# A minibinder meets a bacterial DUF721 protein

Our target was a bacterial DUF721 domain-containing protein: MSRPKYRSEEKPLSSAAASVFSPFMRQFRKFTAMKHFLALLPQELDGLAAPYDVRLARNEGGADLNTLFVYAASPTVATVLRQRSRRLVADVNAKLPVELLEELHIEVVNPARVEQQLNILAVSPD

Our starting binder had 90 residues: SDIEEIKKYSLEEYLKMLLEGIKNRNFFSDKLIKNAYIVFAEEYSKLKNKEAKEKIKKKLEKYMEKQKKFYSKEDFEEIEKKFKKYVLNQ

Co-folded model of the target and the binder:
């Protein structure tokens, strides 16, 4: 079955237009990375961890590496996440058009904070 | 670079990303959405292939109708106003 041929019939954006779009694209990639991370969490961690930020080292300063920030509901959850961090980063990056993330940062918080963050991420119904 | 990477996407891919951002406005400031929409609308207006332009228009109209229920009346009216100005007025 043939696919749409948008690229063969369209010019790339001008550099000026791409520059105006760039901040939206950065935010879109952060959002997408967080949603993929959440979808990739094992079922036994459901409700116990939540992504809350992405910081891109070159664009935002203060970070040495492109980092996905995650709340964990307990030290036990944090230990599991740290043990799996390289795999989780690789799996999220595989869902993105670019290899965006380089590390996880895990912060242990009370479970209510995790629940609050998960509610924020679930803002858009299907 | 970010610029070179951004230039690789088709208008349909930009449309999908823009509408996803509008759907998830908690993560996207009004300024980001407005600027991205203006870029999309300007690039849409430059399309010379009428068949491709009409396909994109139909997809956008269909998606906008499905998204109406997810926005406040005020927010959706602003989105619809810009859509009419930049897309339907073509």
């Amino acid at each position: 079955m043939s696919r749409p041929k948008y690229r063969s019939e369209e010019k790339p954006l001008s550099s000026a237009a791409a520059s105006v779009f760039s901040p939206f694209m950065r935010q879109f990639r952060k959002f997408t990375a967080m949603k993929h991370f959440l979808a990739l969490l094992p079922q036994e961690l459901d409700g116990l961890a939540a992504p809350y930020d992405v910081r891109l080292a070159r664009n935002e300063g203060g970070a040495d590496l492109n980092t996905l920030f995650v709340y964990a509901a307990s030290p036990t959850v944090a230990t599991v996440l740290r043990q799996r961090s390289r795999r989780l980063v690789a799996d999220v990056n595989a869902k993105l058009p670019v290899e965006l993330l380089e590390e996880l940062h895990i912060e242990v918080v009370n479970p209510a904070r995790v629940e609050q963050q998960l509610n924020i991420l679930a803002v858009s119904p299907d | 670079s970010d610029i070179e990477e951004i230039k690789k996407y088709s208008l349909e891919e930009y449309l999908k990303m823009l509408l996803e951002g509008i759907k998830n406005r908690n993560f996207f400031s009004d300024k980001l959405i407005k600027n991205a929409y203006i870029v999309f609308a300007e690039e849409y207006s430059k399309l010379k292939n009428k068949e491709a332009k009409e396909k994109i228009k139909k997809k956008l109209e269909k998606y906008m109708e499905k998204q109406k229920k997810f926005y406040s009346k005020e927010d959706f009216e602003e989105i619809e106003k810009k859509f009419k100005k930049y897309v339907l007025n073509q």

The site centred on a helical stretch of the target bearing Phe21, Phe24, Met25, Phe28 and Phe31, with a loop around Leu13 at one end and the tail around Ile120 at the other. The binder met it mainly with three helices and their connecting loops.

Every structure and outcome here was computed, and nothing was measured. Each candidate was compared with the parent sequence, meaning the best design up to that point.

## D2K, E13P and K59N

Swapped into the parent sequence, D2K, E13P and K59N impaired predicted binding. The binder's new Pro13 touched target Glu10, but the pose shifted, and binder Ile3 and Ile6 lost contacts. Proline tends to disrupt helices and may have disturbed the second one, though its effect was not isolated.

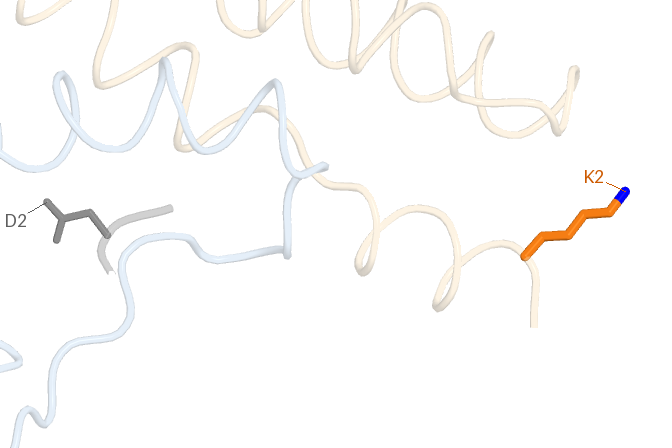
D2K, with the old binder laid onto the new pose, has the old side chain in gray and the new in orange, while target residues, blue in these close-ups, are too distant to appear. Only one of the repeated predictions is pictured each time, with dashes for its possible hydrogen bonds; only those that persist from model to model count as bonds in the text.

## I3F and K7E

Predicted binding after I3F and K7E deteriorated. In the binder's first helix, Ile3 had rested against target Ser15, Ala18 and Ser19, whereas phenylalanine kept only Ala18. Glutamate at position 7 gave up lysine's hydrogen bond to target Ser15 and its contact with Leu13. Either loss could have mattered.

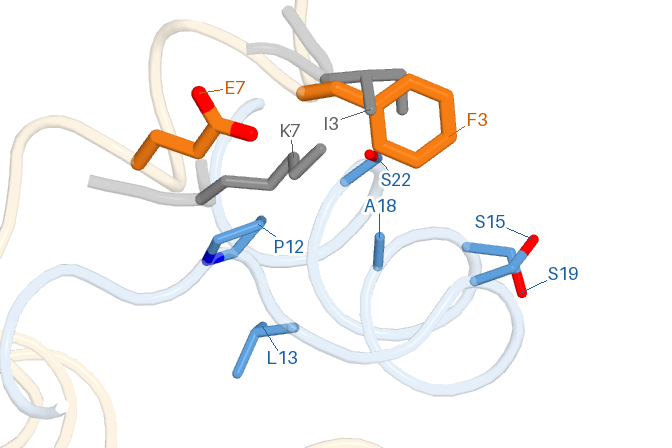
I3F and K7E are shown with target Leu13, Ser15, Ala18 and Ser19.

## K23N and F40L

K23N and F40L made the binder more potent in the prediction, and both were carried forward. Binder Phe40, in the third helix, had no stable contact, but the smaller, more flexible leucine reached target Phe21. Position 23 only grazed the target's tail before and after. The leucine offered the more visible explanation, without being tested alone.

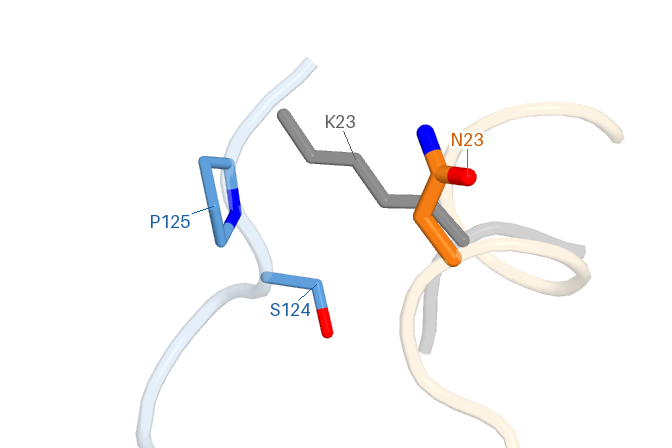
K23N is shown with target Ser124 and Pro125.

## A36M and K66N

Introducing A36M and K66N weakened modelled binding. Methionine touched the same target rings as the binder's Ala36, Phe21 and Phe24, while position 66 stayed out of contact. Elsewhere, binder Leu18 lost target Phe24, and binder Asp2 lost a salt bridge to target Arg26. Perhaps the longer side chain crowded an already snug fit.

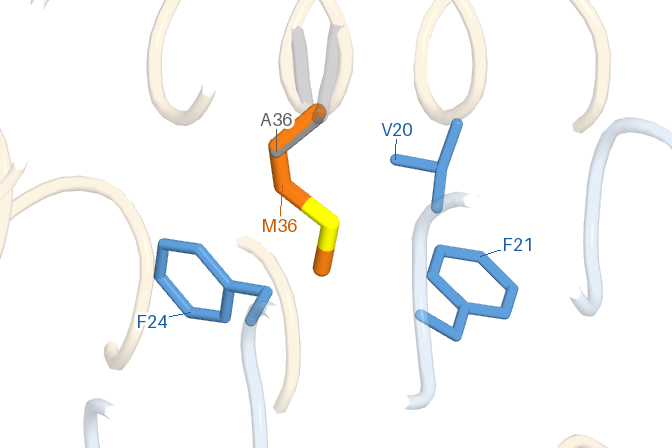
A36M is shown with target Val20, Phe21 and Phe24, the old binder laid onto the new pose.

## Y9E and Q67H

After Y9E and Q67H, computed binding fell sharply. Binder Tyr9, in the loop after the first helix, had lain against target Met25. Glutamate lost that contact, the pose moved, and binder Lys7 lost its hydrogen bond. Since position 67 engaged nothing either way, I suspected the exchange of a ring for a charge beside a greasy methionine.

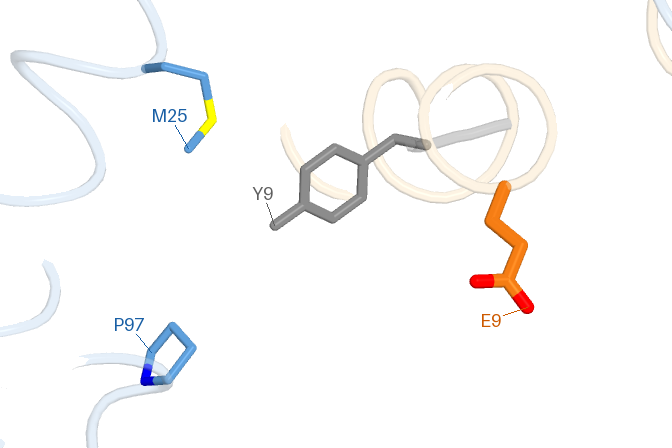
Y9E is shown with target Met25 and Pro97.

## L18A, N23R and E43D

L18A, N23R and E43D left the binder less potent in the model. Binder Arg23 gained a backbone hydrogen bond with target Ser124, and Asp43 gained one to the backbone of target Ser14 while losing Ala17. Shortening binder Leu18 nearly erased its contact with target Phe24. The added polar bonds apparently did not make up for the lost packing.

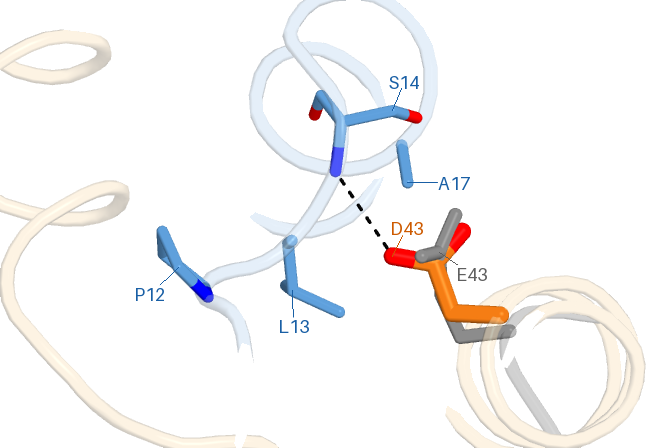
E43D is shown with target Pro12, Leu13, Ser14 and Ala17.

## I3H, K7H and F28V

Placed in the parent sequence, I3H, K7H and F28V reduced expected binding. Binder His3 made no lasting contact, and His7 could not retain the hydrogen bond to target Ser15. The binder's Phe28, a loop residue, had nestled among target Phe24, Gln27, Phe28 and Phe31, but valine reached only the first two. All three mutations gave something up, so none could be singled out.

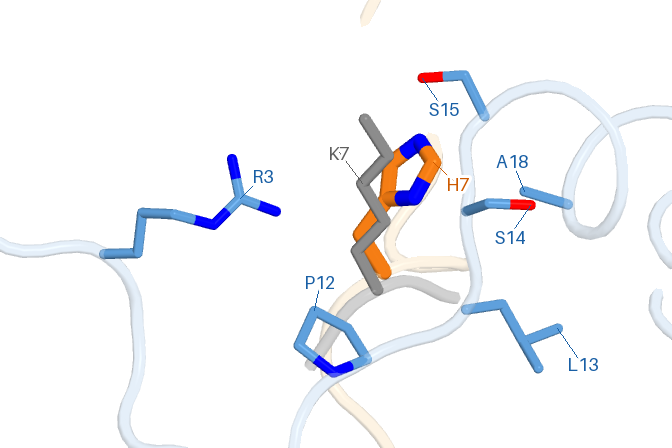
K7H is shown with target Pro12, Leu13, Ser14, Ser15 and Ala18.

## I6V and A52K

Predicted binding after I6V and A52K improved, and this became the parent sequence. Although one carbon smaller, binder Val6 kept isoleucine's contacts with target Ala18, Phe21, Ser22 and Met25. Lys52, in the binder's fourth helix, formed a new salt bridge with target Glu10, and binder Glu12 no longer sat close to that like charge. Better charge pairing may have helped, as might a subtler fit at position 6.

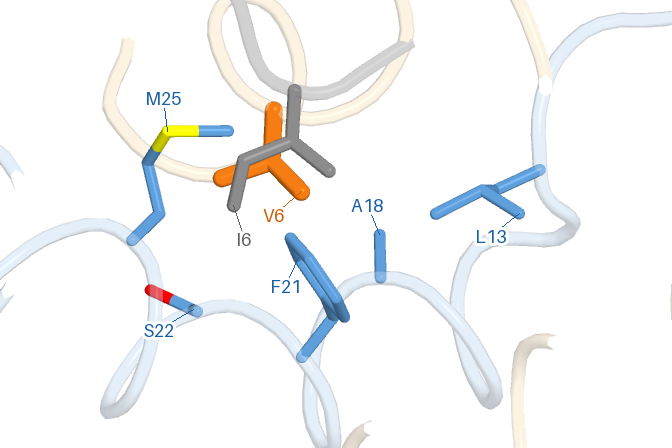
I6V is shown with target Leu13, Ala18, Phe21, Ser22 and Met25.

## Y14I and L40F

With Y14I and L40F, the binder was predicted to be less potent. Tyr14, in its second helix, had spanned target Leu13, Phe21 and Met25, and the shorter isoleucine missed Met25. Restoring phenylalanine at position 40 again left it detached from target Phe21. Both mutations thinned the hydrophobic packing.

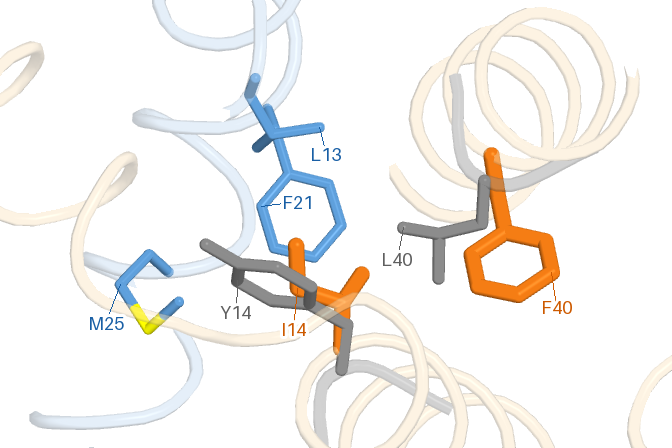
Y14I and L40F are shown with target Leu13, Phe21 and Met25.

## E5K and E20A

Swapping in E5K and E20A impaired modelled binding. Binder Glu5 had formed a salt bridge with target Arg29 and touched Val98, and lysine did neither. Alanine at position 20 still touched target Phe28, as glutamate had. Putting a positive charge near an arginine seemed the likelier cause.

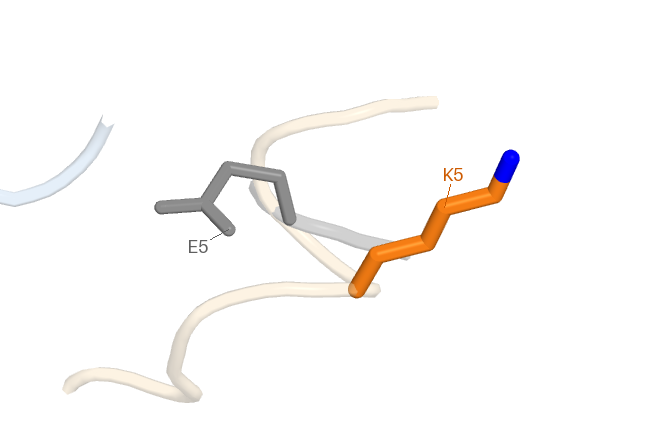
E5K is shown with the old binder laid onto the new pose and no target residue near enough to draw.

## N24H, F27Y and I33T

Computed binding after N24H, F27Y and I33T improved, and all three were kept. In the binder's central loop, His24 retained target Phe31 and added Val123. Tyr27 preserved the ring's packing against target Phe31, Met34, Ile120 and Leu121, and now leaned on Gln27 in place of a backbone hydrogen bond. Binder Thr33 settled against target Phe24, which isoleucine had only skimmed.

Binder Asn23 and Arg25 also gained backbone hydrogen bonds with target Ser124. A firmer hold on the tail was a plausible reason for the gain, which came despite binder Glu5 and Leu18 losing packing contacts.

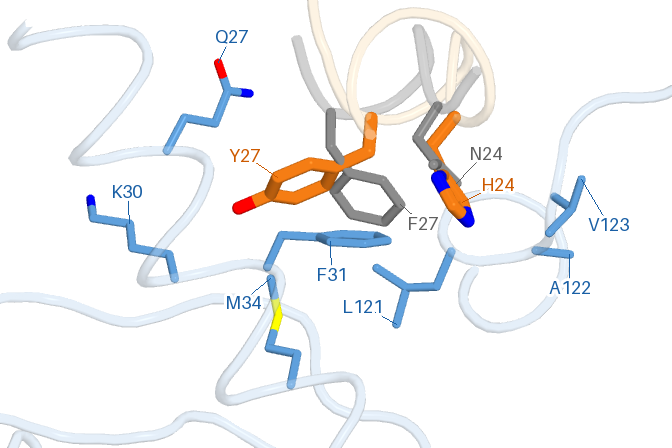
F27Y and N24H are shown with target Gln27, Phe31, Met34, Leu121 and Val123.

## S10M and F28R

S10M and F28R rendered the binder far less potent in the prediction. No reliable pose emerged, so new contacts could not be read. Binder Ser10 had merely brushed target Glu10, whereas binder Phe28 had sat among three target phenylalanines. Forcing a charged arginine into that oily cluster was probably costly.

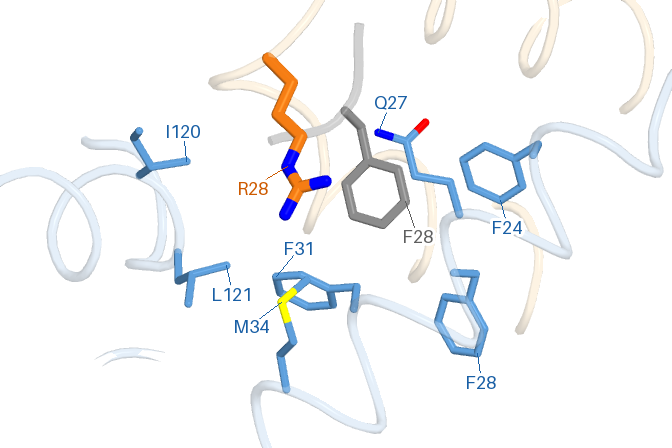
F28R is shown with target Phe24, Gln27, Phe28 and Phe31, the variant laid onto the earlier design's pose.

## I3Y and Y27Q

Introduced together, I3Y and Y27Q severely impaired predicted binding. Again the model could not place the binder with confidence. Glutamine lacks the broad ring that had covered target Phe31, Met34, Ile120 and Leu121, a plausible cause. Yet the tyrosine may have contributed, since both earlier rings at binder position 3 had also appeared in weaker candidates.

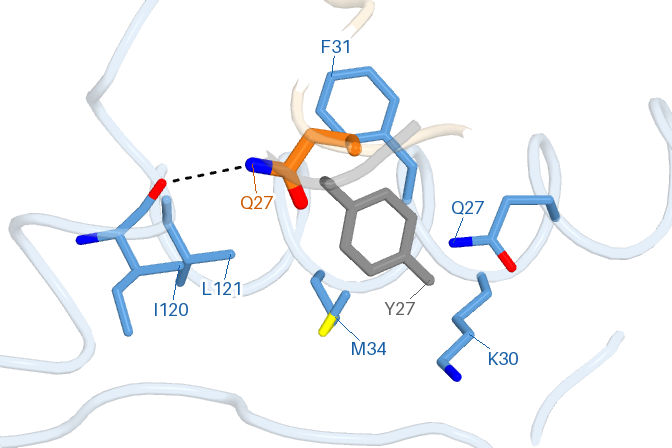
Y27Q is shown with target Gln27, Phe31, Met34, Ile120 and Leu121.

## D2N and F28A

Modelled binding after D2N and F28A deteriorated greatly. Binder position 2 lost a hydrogen bond to target Asn59. Alanine at position 28 lost all three target phenylalanines and only grazed Gln27, while binder Asn23 let go of target Ser124. Together with the valine and arginine results, this suggested that the loop relied on a large nonpolar anchor.

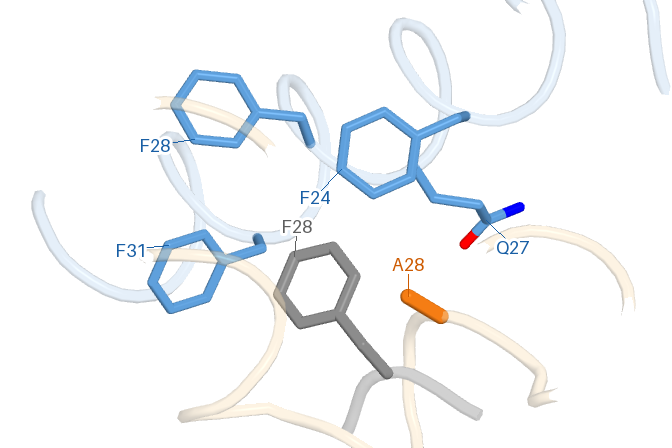
F28A is shown with target Phe24, Gln27, Phe28 and Phe31.

## S10D and L11F

S10D and L11F left the binder about equally potent in the prediction, and the parent sequence stayed. Neither new residue held the target. The backbone hydrogen bond from binder position 11 to target Glu10 disappeared, as did the Lys52 salt bridge, while binder Glu43 gained contacts with target Ser14 and Ala17. The bonds to Glu10 therefore looked replaceable.

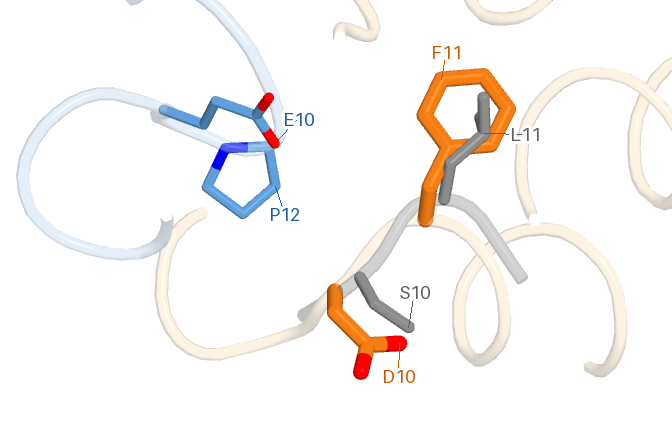
S10D and L11F are shown with target Glu10 and Pro12.

## S10T and L40A

Swapped in together, S10T and L40A did not appreciably alter expected binding, and neither was kept. Binder Thr10 leaned on target Glu10, while Ala40 lost target Phe21. So leucine's contact was not essential here, and its earlier advantage, if any, may have come from removing phenylalanine's bulk.

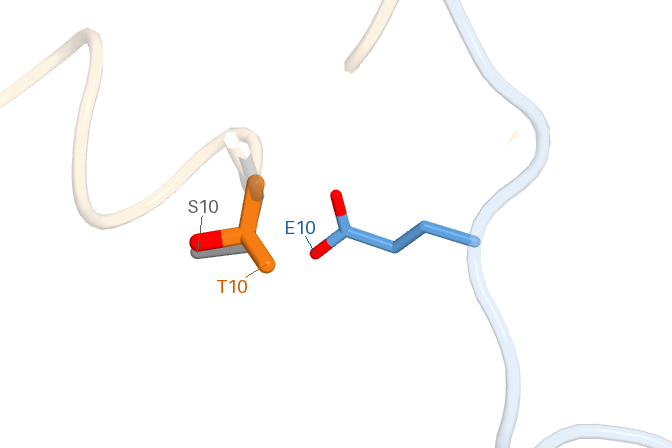
S10T is shown with target Glu10.

## A36D and L47F

Predicted binding after A36D and L47F dropped steeply. Binder position 47 touched target Glu10 with either side chain. Aspartate at position 36, however, abandoned target Phe21 and Phe24 for Val20, and surrounding contacts rearranged. Burying a carboxylate against nonpolar rings is costly, and this result, with the earlier methionine, suggested a spot suited to something small and uncharged.

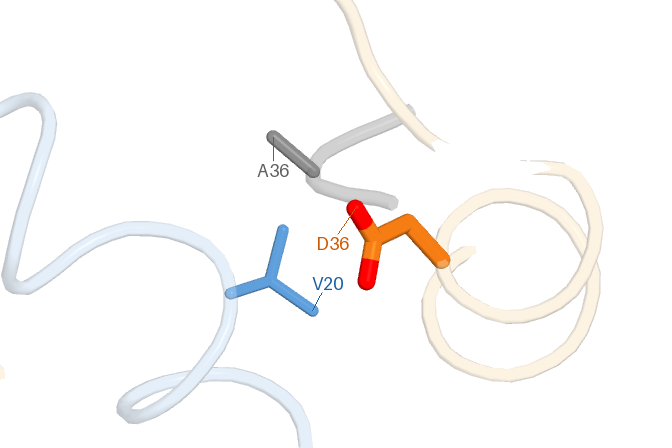
A36D is shown with target Val20, the old binder laid onto the new pose.

## L18A, V39F and K66L

L18A, V39F and K66L made the binder less potent by computation. Phenylalanine at position 39 kept target Ala17 and Phe21 but traded Val20 for Leu13, and neighbouring binder Leu40 lost Phe21, hinting at crowding. Positions 18 and 66 had been scarcely in contact, so the interface revealed little about their share.

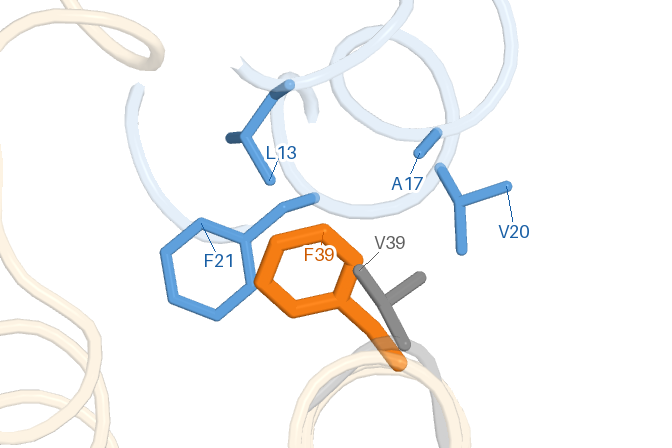
V39F is shown with target Leu13, Ala17, Val20 and Phe21.

## The resulting design

The best design carried I6V, K23N, N24H, F27Y, I33T, F40L and A52K. It was predicted to bind far better than the starting binder, with a confidently modelled interface.

Its sequence was: SDIEEVKKYSLEEYLKMLLEGINHRNYFSDKLTKNAYIVLAEEYSKLKNKEKKEKIKKKLEKYMEKQKKFYSKEDFEEIEKKFKKYVLNQ

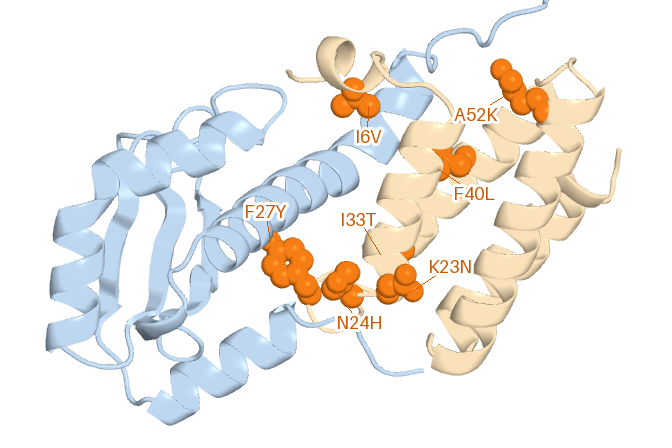
The whole final complex is shown with the target in pale blue, the binder in pale orange and the side chains that differ from the start as orange spheres.

## What this target wanted

Because mutations always came in groups, these lessons remained inferences. Above all, the predictions favored hydrophobic cover for the target's phenylalanine-rich helix. That meant phenylalanine at binder position 28, among target Phe24, Phe28 and Phe31, and an aromatic ring at position 27, reaching Met34, Ile120 and Leu121. Binder Tyr9 and Tyr14 covered target Met25.

Around target Phe21, the predictions favored compact side chains on the binder: valine at 6 and 39, alanine at 36, and leucine or alanine at 40. At the edges, they favored binder Ile3, Lys7 bonding to target Ser15, no positive charge at position 5, and a loop around His24 that held the target's tail. Contacts with target Glu10 were more negotiable.

The changes to avoid, on these predictions, were charges at binder positions 9, 28 and 36, loss of the rings at 14, 27 and 28, and extra bulk at 3, 36 and 39.